# Mutating a nanobody against a bacterial DUF2087 domain-containing protein

Target, a bacterial DUF2087 domain-containing protein: MSKINVDEFEKRLEALCLKKGGRGLPRKRQDQHILFKSIALILEPHRDYSESELNEVLKQWLAKIGQKIEIDHVTLRRHLVDEGYISRDRAGMLYKVNDAKMADLFEPETNAINPAKVIEKALKRKEQKKRQYLNRTKRN

Starting nanobody, numbered sequentially along the chain: QVQLVESGGGLVRTGGSLRLSCAASGSIINFAMVKWYRQAPGLQREWIATIRGSGEAYYASSVEGRFTGSRENEETVYLYLNNLEPEDTAVYYCEVLSSFNLETYWGQGTQVTVSS

This is the structural model for those sequences.
């Protein structure tokens, strides 16, 4: 089974994050893994995170990247642990990135992607297209 | 508040080496990745390397085998430029992704000039 490459990752991340979806995570498991990878990419590798520190990163991800994904950060954290993107220590006190799942599913070059920039660029392209064809002076 | 400073550029002959550094001032001590770009006059900015917070590095094919990135500490990343050629002449920039607030920060750039 071929691993997800950079182009696939960027295209799917854009599609998942710029469109309204249903409640919770996307139905397709590959799409779920795209989202989980994008979270892992913004975490500092090898750093031990307290639960509160990790929760703040997840809230930032939801605010800036996953705005259209209707999920709370506690549920999202549980999925990341269950799917092996984040490991929790025996005491349940600290979390850290786990690279094994990502290495199985993604080409190594995907580790160089800044997912916040992917979304930022996609939003700029969408706004430029609207401006070119439609004058966006709206009043409600 | 947060400032990035690239340094280590300069004038060097073909075949020479330089060490660039990207250092943060202020509160960027937790970063997910540092990316290096270069821009020659009249050209678009070109990605050349990414160094993860772990020190793991990824390179564009144009520089792989000649350039080596490494993490010195939580605030400093180096890019070693070896076997330099005139085509490597450019302003070199670093971009940092903060894992804390997901903001990216750029430095002012450092000039590398490679003479024949």
């Amino acid at each position: 089974m071929s691993k997800i490459n950079v182009d696939e990752f960027e295209k799917r991340l854009e599609a998942l994050c710029l469109k309204k979806g249903g409640r919770g995570l996307p139905r397709k498991r590959q799409d779920q893994h795209i989202l989980f990878k994008s979270i892992a990419l913004i975490l500092e590798p090898h750093r031990d995170y307290s639960e509160s520190e990790l929760n703040e990163v997840l809230k930032q991800w939801l605010a800036k990247i996953g705005q259209k994904i209707e999920i709370d950060h506690v549920t999202l954290r549980r999925h990341l642990v269950d799917e092996g993107y984040i490991s929790r220590d025996r005491a349940g006190m600290l979390y850290k990135v786990n690279d094994a799942k990502m290495a199985d599913l993604f080409e190594p070059e995907t580790n160089a992607i800044n997912p916040a920039k992917v979304i930022e660029k996609a939003l700029k392209r969408k706004e430029q297209k609207k401006r070119q064809y439609l004058n966006r002076t709206k009043r409600n | 508040q947060v400032q990035l400073v690239e340094s280590g550029g300069g004038l060097v002959r073909t075949g020479g080496s330089l060490r660039l550094s990207c250092a943060a001032s202020g509160s960027i001590i937790n970063f997910a990745m540092v990316k290096w770009y270069r821009q020659a006059p009249g050209l678009q900015r070109e990605w050349i390397a990414t160094i993860r917070g772990s020190g793991e590095a990824y390179y564009a094919s144009s520089v792989e085998g000649r350039f080596t990135g490494s993490r010195e500490n939580e605030e400093t990343v180096y890019l070693y430029l070896n076997n330099l050629e005139p085509e490597d002449t450019a302003v070199y920039y670093c971009e940092v992704l903060s894992s804390f607030n997901l903001e990216t920060y750029w430095g002012q750039g450092t000039q590398v000039t490679v003479s024949s």

The structures and changes in binding described here are computed predictions, not measurements.

## Step 1: A32->L

With A32->L in CDR1, the modelled interaction gets stronger, and this becomes the best design so far. Alanine and leucine both rest against target I42, so the larger aliphatic side chain probably fills that hydrophobic contact better. Elsewhere, binder R52 gains a hydrogen bond to the target's N111 backbone, and binder T104 to N114. Binder R71 loses its salt bridge to target E44, and binder N101 its backbone hydrogen bond to K64.

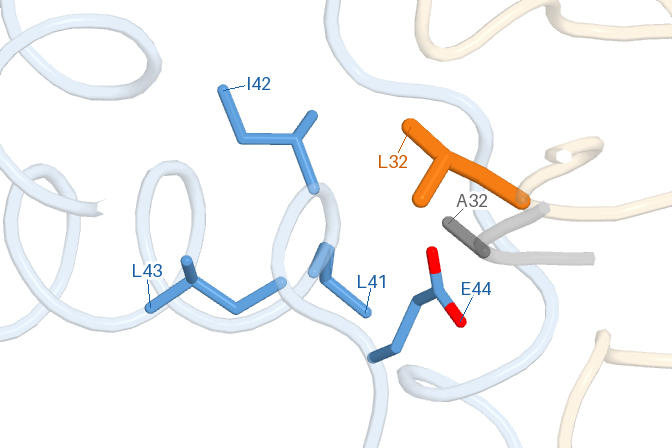
A32->L, with the old side chain in gray, the new one in orange, and target L41, I42, L43 and E44 in blue. Only one of the repeated predictions is pictured each time, with dashes for its possible hydrogen bonds; only those that persist from model to model count as bonds in the text.

## Step 2: T50->V

T50->V in CDR2 gives a poorer predicted binder, so threonine stays. Valine still touches target A112, but binder Y58 no longer does, and binder T104 loses its hydrogen bond to target N114. Valine and threonine have nearly the same shape, which suggests that the hydroxyl is useful here.

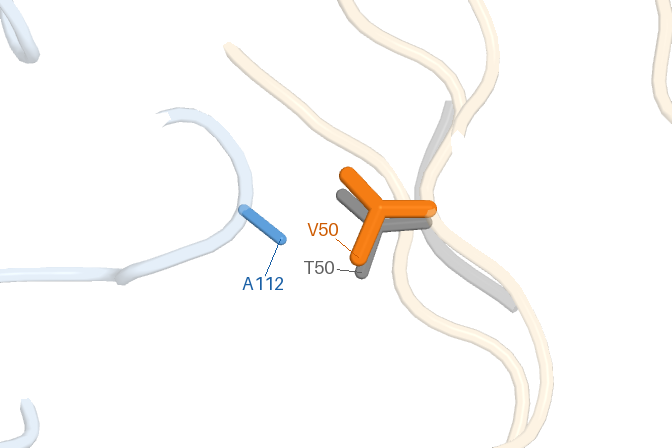
T50->V beside target A112.

## Step 3: R52->H/F100->Y

The modelled interaction gets much weaker with R52->H/F100->Y, and the pair is dropped. Beforehand, R52 in CDR2 lies against target L41 and hydrogen-bonds to the L41 and N111 backbones, while F100 in CDR3 only grazes target Q60. The variant cannot be placed reliably. Histidine's shorter reach is a plausible cause, but the mutations are not separated.

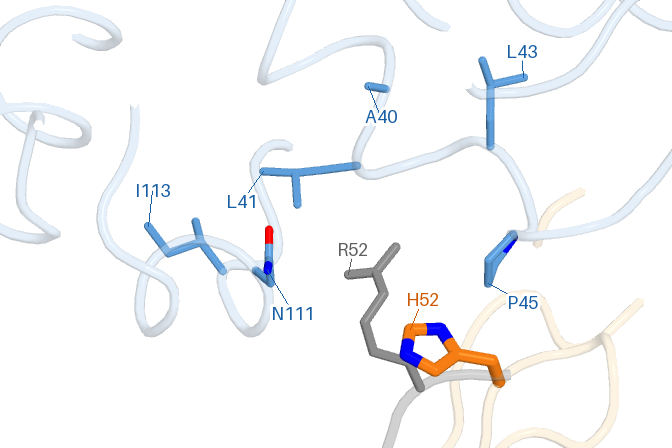
R52->H among target A40, L41, L43, P45, N111 and I113.

## Step 4: M33->I/T50->Y/L102->W

M33->I/T50->Y/L102->W, with a mutation in each CDR, makes a far poorer predicted binder and is discarded. In the best design so far, M33 meets target I113 and N114, T50 meets target A112, and L102 nestles among target I42, Q60 and K64. No trustworthy arrangement emerges for the variant. Large aromatics may overcrowd these occupied sites, though any of the mutations could be responsible.

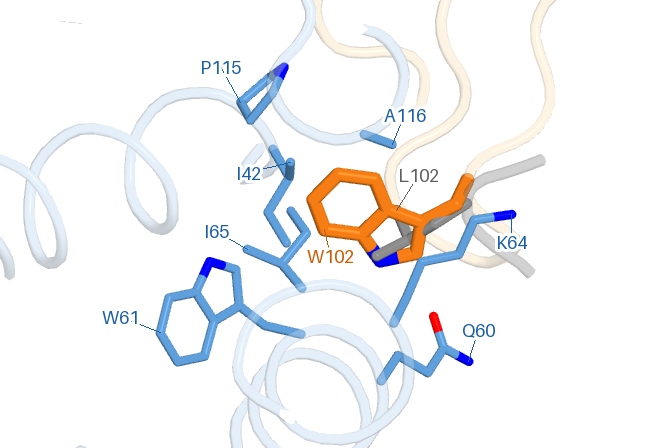
L102->W with nearby target residues, including I42, Q60, W61 and K64.

## Step 5: A57->V/E103->D/T104->I

A57->V/E103->D/T104->I strengthens the modelled interaction, and all three mutations carry forward. In CDR3, I104 gives up threonine's hydrogen bond to target N114, keeps the contact with K117 and adds A116. Binder D103 preserves the salt bridge to target K64, though without glutamate's packing. Position 57 in CDR2 has no lasting contact before or after, and binder L32 now also reaches target E44. Extra nonpolar packing at 104 is a reasonable explanation, but it is not isolated.

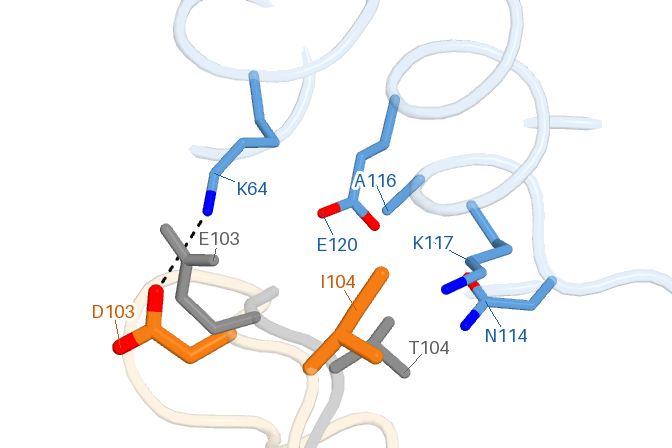
T104->I and E103->D with target K64, N114, A116, K117 and E120.

## Step 6: L32->F/L97->E

L32->F/L97->E weakens the modelled interaction sharply, and both leucines are retained. L32 normally lies against target I42 and E44, and L97 in CDR3 against target N114. The variant's position is too uncertain to show new contacts. The ring may be too bulky, the carboxylate may be costly to bury, or both.

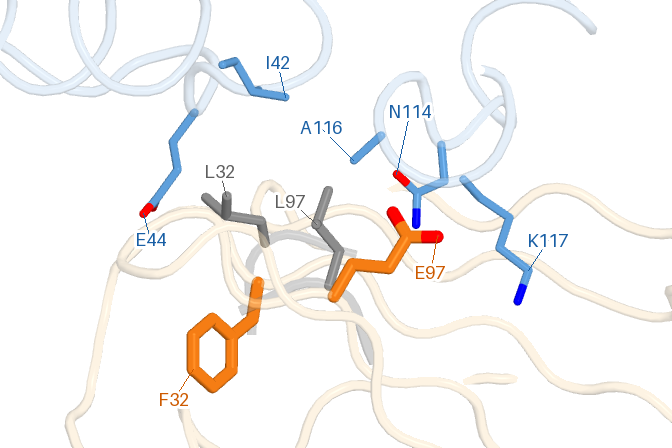
L97->E and L32->F, laid onto the earlier design's pose, near target I42, E44, N114, A116 and K117.

## Step 7: I104->Y

I104->Y yields a much poorer predicted binder and is not kept. Tyrosine stays against target K117 and reaches E120, to which it hydrogen-bonds, but it leaves A116. Binder Y58 also gains a hydrogen bond to target N111. These additions apparently do not replace isoleucine's compact fit against target A116: extra hydrogen bonds need not improve an interface.

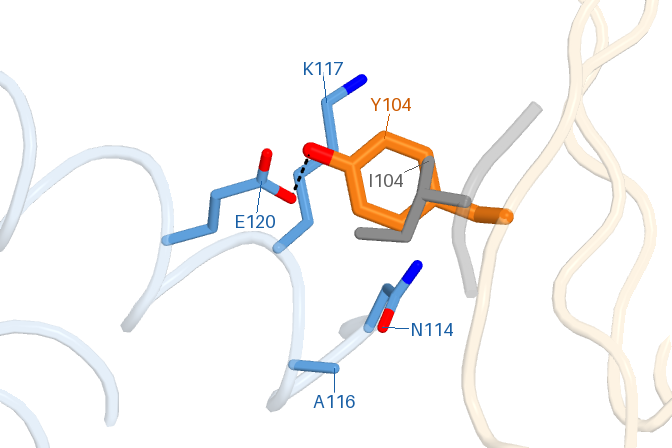
I104->Y beside target N114, A116, K117 and E120.

## Step 8: R52->Y

With R52->Y, the modelled interaction becomes far weaker, so arginine stays. The hydrogen bonds to the target's L41 and N111 backbones disappear, and tyrosine lies against E44 and P45 instead. Other contacts shift too: binder M33 moves from target I113 and N114 to I42, and the binder's framework R45 approaches the like-charged target K117. Arginine's long reach to backbone carbonyls probably holds the nanobody in register.

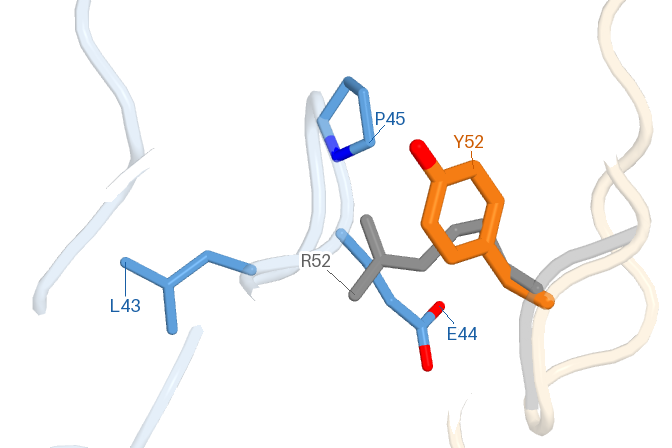
R52->Y, with the old binder laid onto the new pose, near target L43, E44 and P45.

## Step 9: G53->S/F100->E

G53->S/F100->E is a better predicted binder and becomes the best design so far. S53 in CDR2 brushes target E44 and P45, where glycine has no persistent contact. Neither side chain at binder position 100 engages the target steadily, while binder Y58 gains a hydrogen bond to target N111. Serine might restrain the loop, and glutamate might suit an exposed position, but the contacts do not settle the cause.

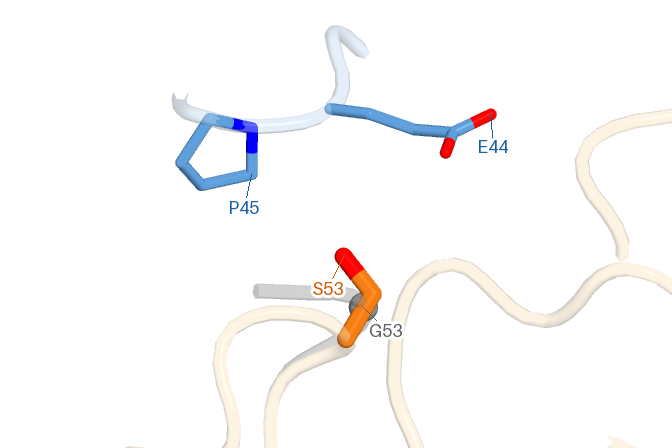
G53->S next to target E44 and P45.

## Step 10: L97->S

L97->S leaves the modelled interaction much weaker and is rejected. Serine hydrogen-bonds to target N114 where leucine presses against it, and binder L32 loses touch with target E44. Although asparagine is polar, this spot seems to need nonpolar bulk more than a hydrogen-bonding partner.

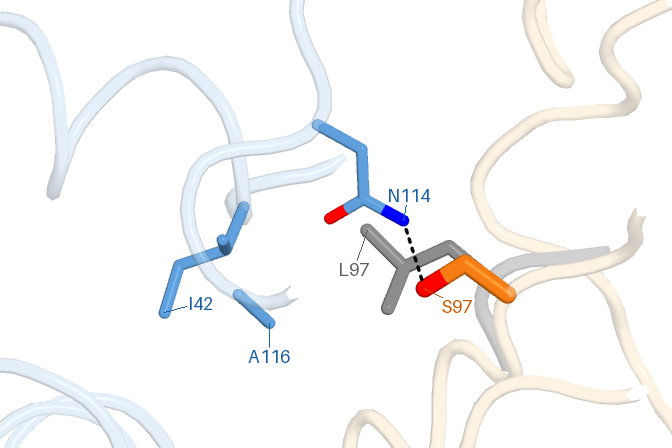
L97->S with target I42, N114 and A116.

## Step 11: I28->T/D103->E

Predicted binding is essentially unchanged by I28->T/D103->E, so the best design so far stands. Position 28 in CDR1 has no stable contact with either side chain. E103 forms a salt bridge to target K64 just as aspartate does, while the binder's framework W47 slips off target A112. Acid length appears to matter little at 103.

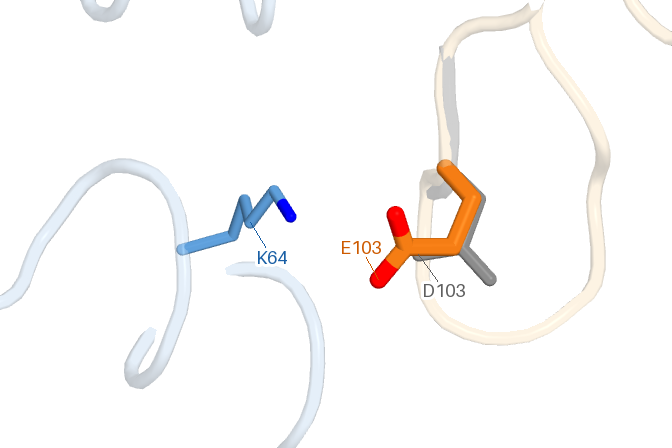
D103->E opposite target K64.

## Step 12: S53->G/V57->T/I104->T

S53->G/V57->T/I104->T produces a poorer predicted binder and is set aside. Glycine loses serine's light touch on target E44 and P45, and binder position 57 still makes no regular contact. T104 exchanges packing against target A116 and K117 for a hydrogen bond to N114. This partly undoes steps 5 and 9 and agrees with them, without showing which position matters most.

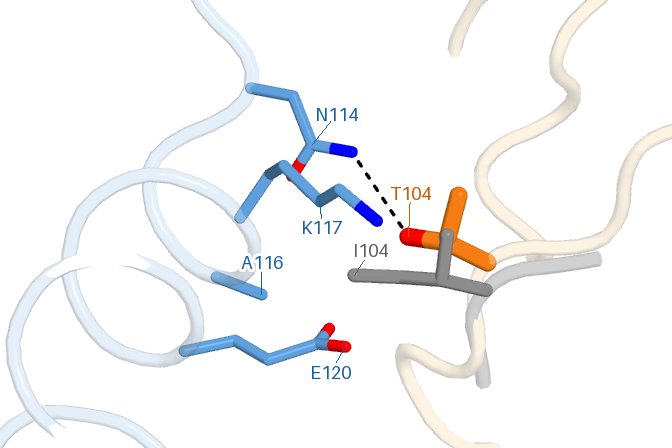
I104->T near target N114, A116, K117 and E120.

## Step 13: T50->Y/R52->H/L97->I

The modelled interaction is far weaker for T50->Y/R52->H/L97->I, and none of these is kept. In the best design so far, T50 and R52 hydrogen-bond to the target backbone at A112, L41 and N111, and L97 covers target N114. The variant finds no dependable placement. T50->Y and R52->H also appear in earlier large losses, but always in company, so the blame cannot be divided.

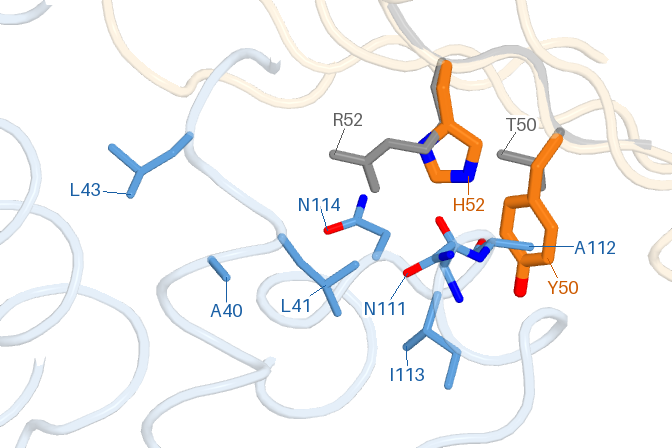
R52->H and T50->Y, laid onto the earlier design's pose, with target residues including L41, N111, A112 and I113.

## Step 14: S99->A

S99->A in CDR3 leaves the modelled interaction about where it is, and serine is retained. Serine skims target E44 and Q60, whereas alanine skims only Q60. The hydroxyl seems to contribute little at this fringe of the interface.

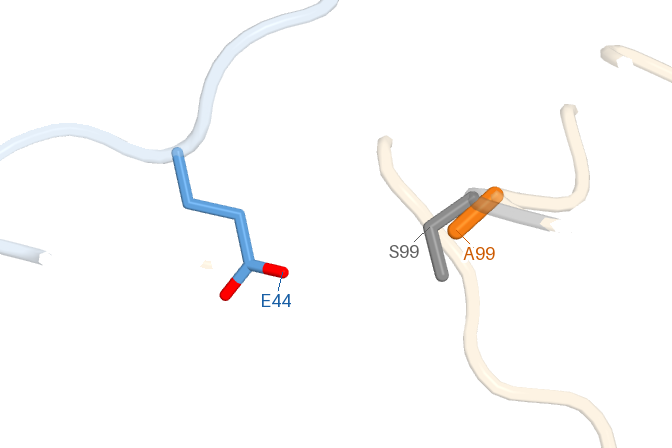
S99->A near target E44.

## Step 15: Y58->K

Y58->K in CDR2 makes the nanobody a far poorer predicted binder, so tyrosine stays. Its ring lies over target N111 and A112, and it hydrogen-bonds to N111. With lysine, no reliable binding geometry emerges. A flexible, charged chain presumably cannot replace a flat, hydroxyl-bearing surface against this target loop.

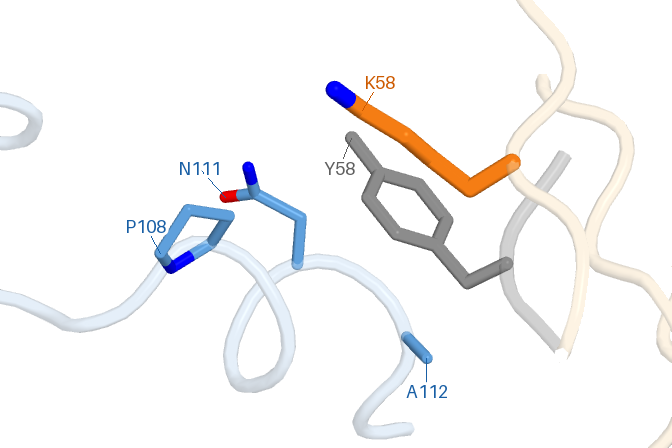
Y58->K beside target P108, N111 and A112.

## Step 16: L97->F/D103->E/I104->T

With L97->F/D103->E/I104->T, the modelled interaction gets weaker, and the best design so far is unchanged. F97 keeps the contact with target N114 and adds I42 and A116. E103 maintains the salt bridge to target K64, while T104 touches target K117 but not A116. Among other shifts, binder T50 loses its hydrogen bond to target A112, and binder S99 gains one to target E44. Since D103->E looks neutral in step 11, positions 97 and 104 are the likelier causes.

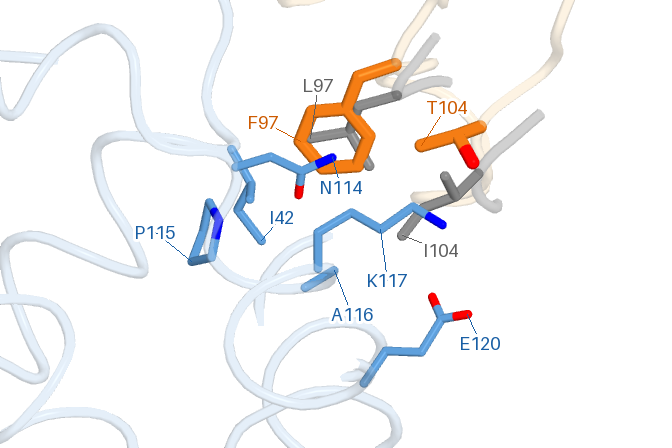
L97->F and I104->T with target residues including I42, N114, A116 and K117.

## Step 17: K35->L/L102->S

K35->L/L102->S is a much poorer predicted binder and is not carried forward. K35 in CDR1 hydrogen-bonds to the target's A112 backbone, which a leucine side chain cannot do. L102 sits among target I42, Q60 and K64, where serine would offer little surface. The variant has no credible docked position, and either loss could account for that.

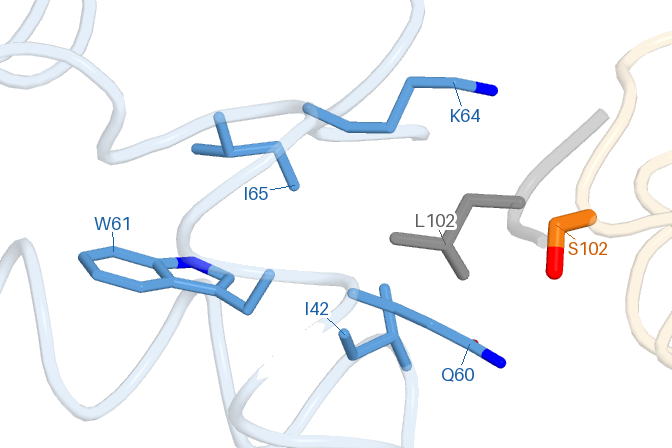
L102->S, laid onto the earlier design's pose, among target I42, Q60, W61, K64 and I65.

## The final design

The overall best is the design from step 9, carrying A32->L/G53->S/A57->V/F100->E/E103->D/T104->I. It is a far better predicted binder than the starting nanobody, and its interface is modelled with confidence.

Final sequence: QVQLVESGGGLVRTGGSLRLSCAASGSIINFLMVKWYRQAPGLQREWIATIRSSGEVYYASSVEGRFTGSRENEETVYLYLNNLEPEDTAVYYCEVLSSENLDIYWGQGTQVTVSS

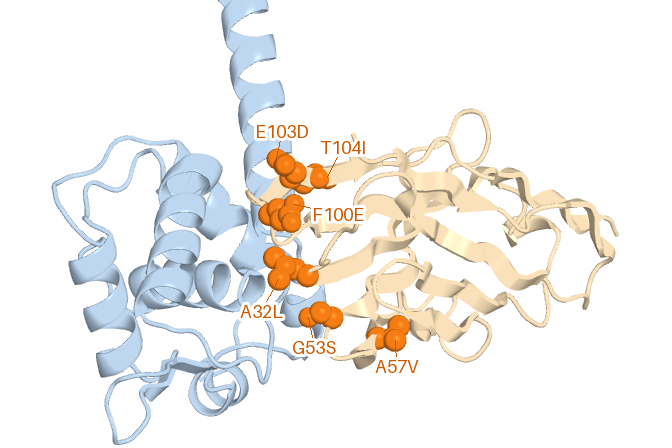
The whole final complex, with the target in pale blue, the binder in pale orange and the side chains that differ from the start as orange spheres.

## What this target wants from a binder

Around target L41 and N111 to A112, the predictions favor well-placed hydrogen-bonding side chains, mostly directed at the backbone. Binder K35, T50, R52 and Y58 supply them. Single mutations support threonine at 50, arginine at 52 and tyrosine at 58, while the evidence for K35 comes from a pair.

Next to this polar patch, they favor medium-sized aliphatic side chains: binder L32 on target I42, L97 on N114, and I104 on A116 and K117. Binder M33, on target I113 and N114, and L102, among target I42, Q60 and K64, fit the pattern but are never changed alone.

The favored models also pair acids with the target's lysines: binder E95 with K117, and aspartate or glutamate at 103 with K64. Binder positions 28 and 99 seem to tolerate the changes tried.

The predictions argue against replacing binder R52 or Y58, and against trading aliphatic packing for a hydrogen bond at 97 or 104. New aromatics at packed positions also call for caution, since every variant carrying one is a poorer predicted binder, although most include other mutations.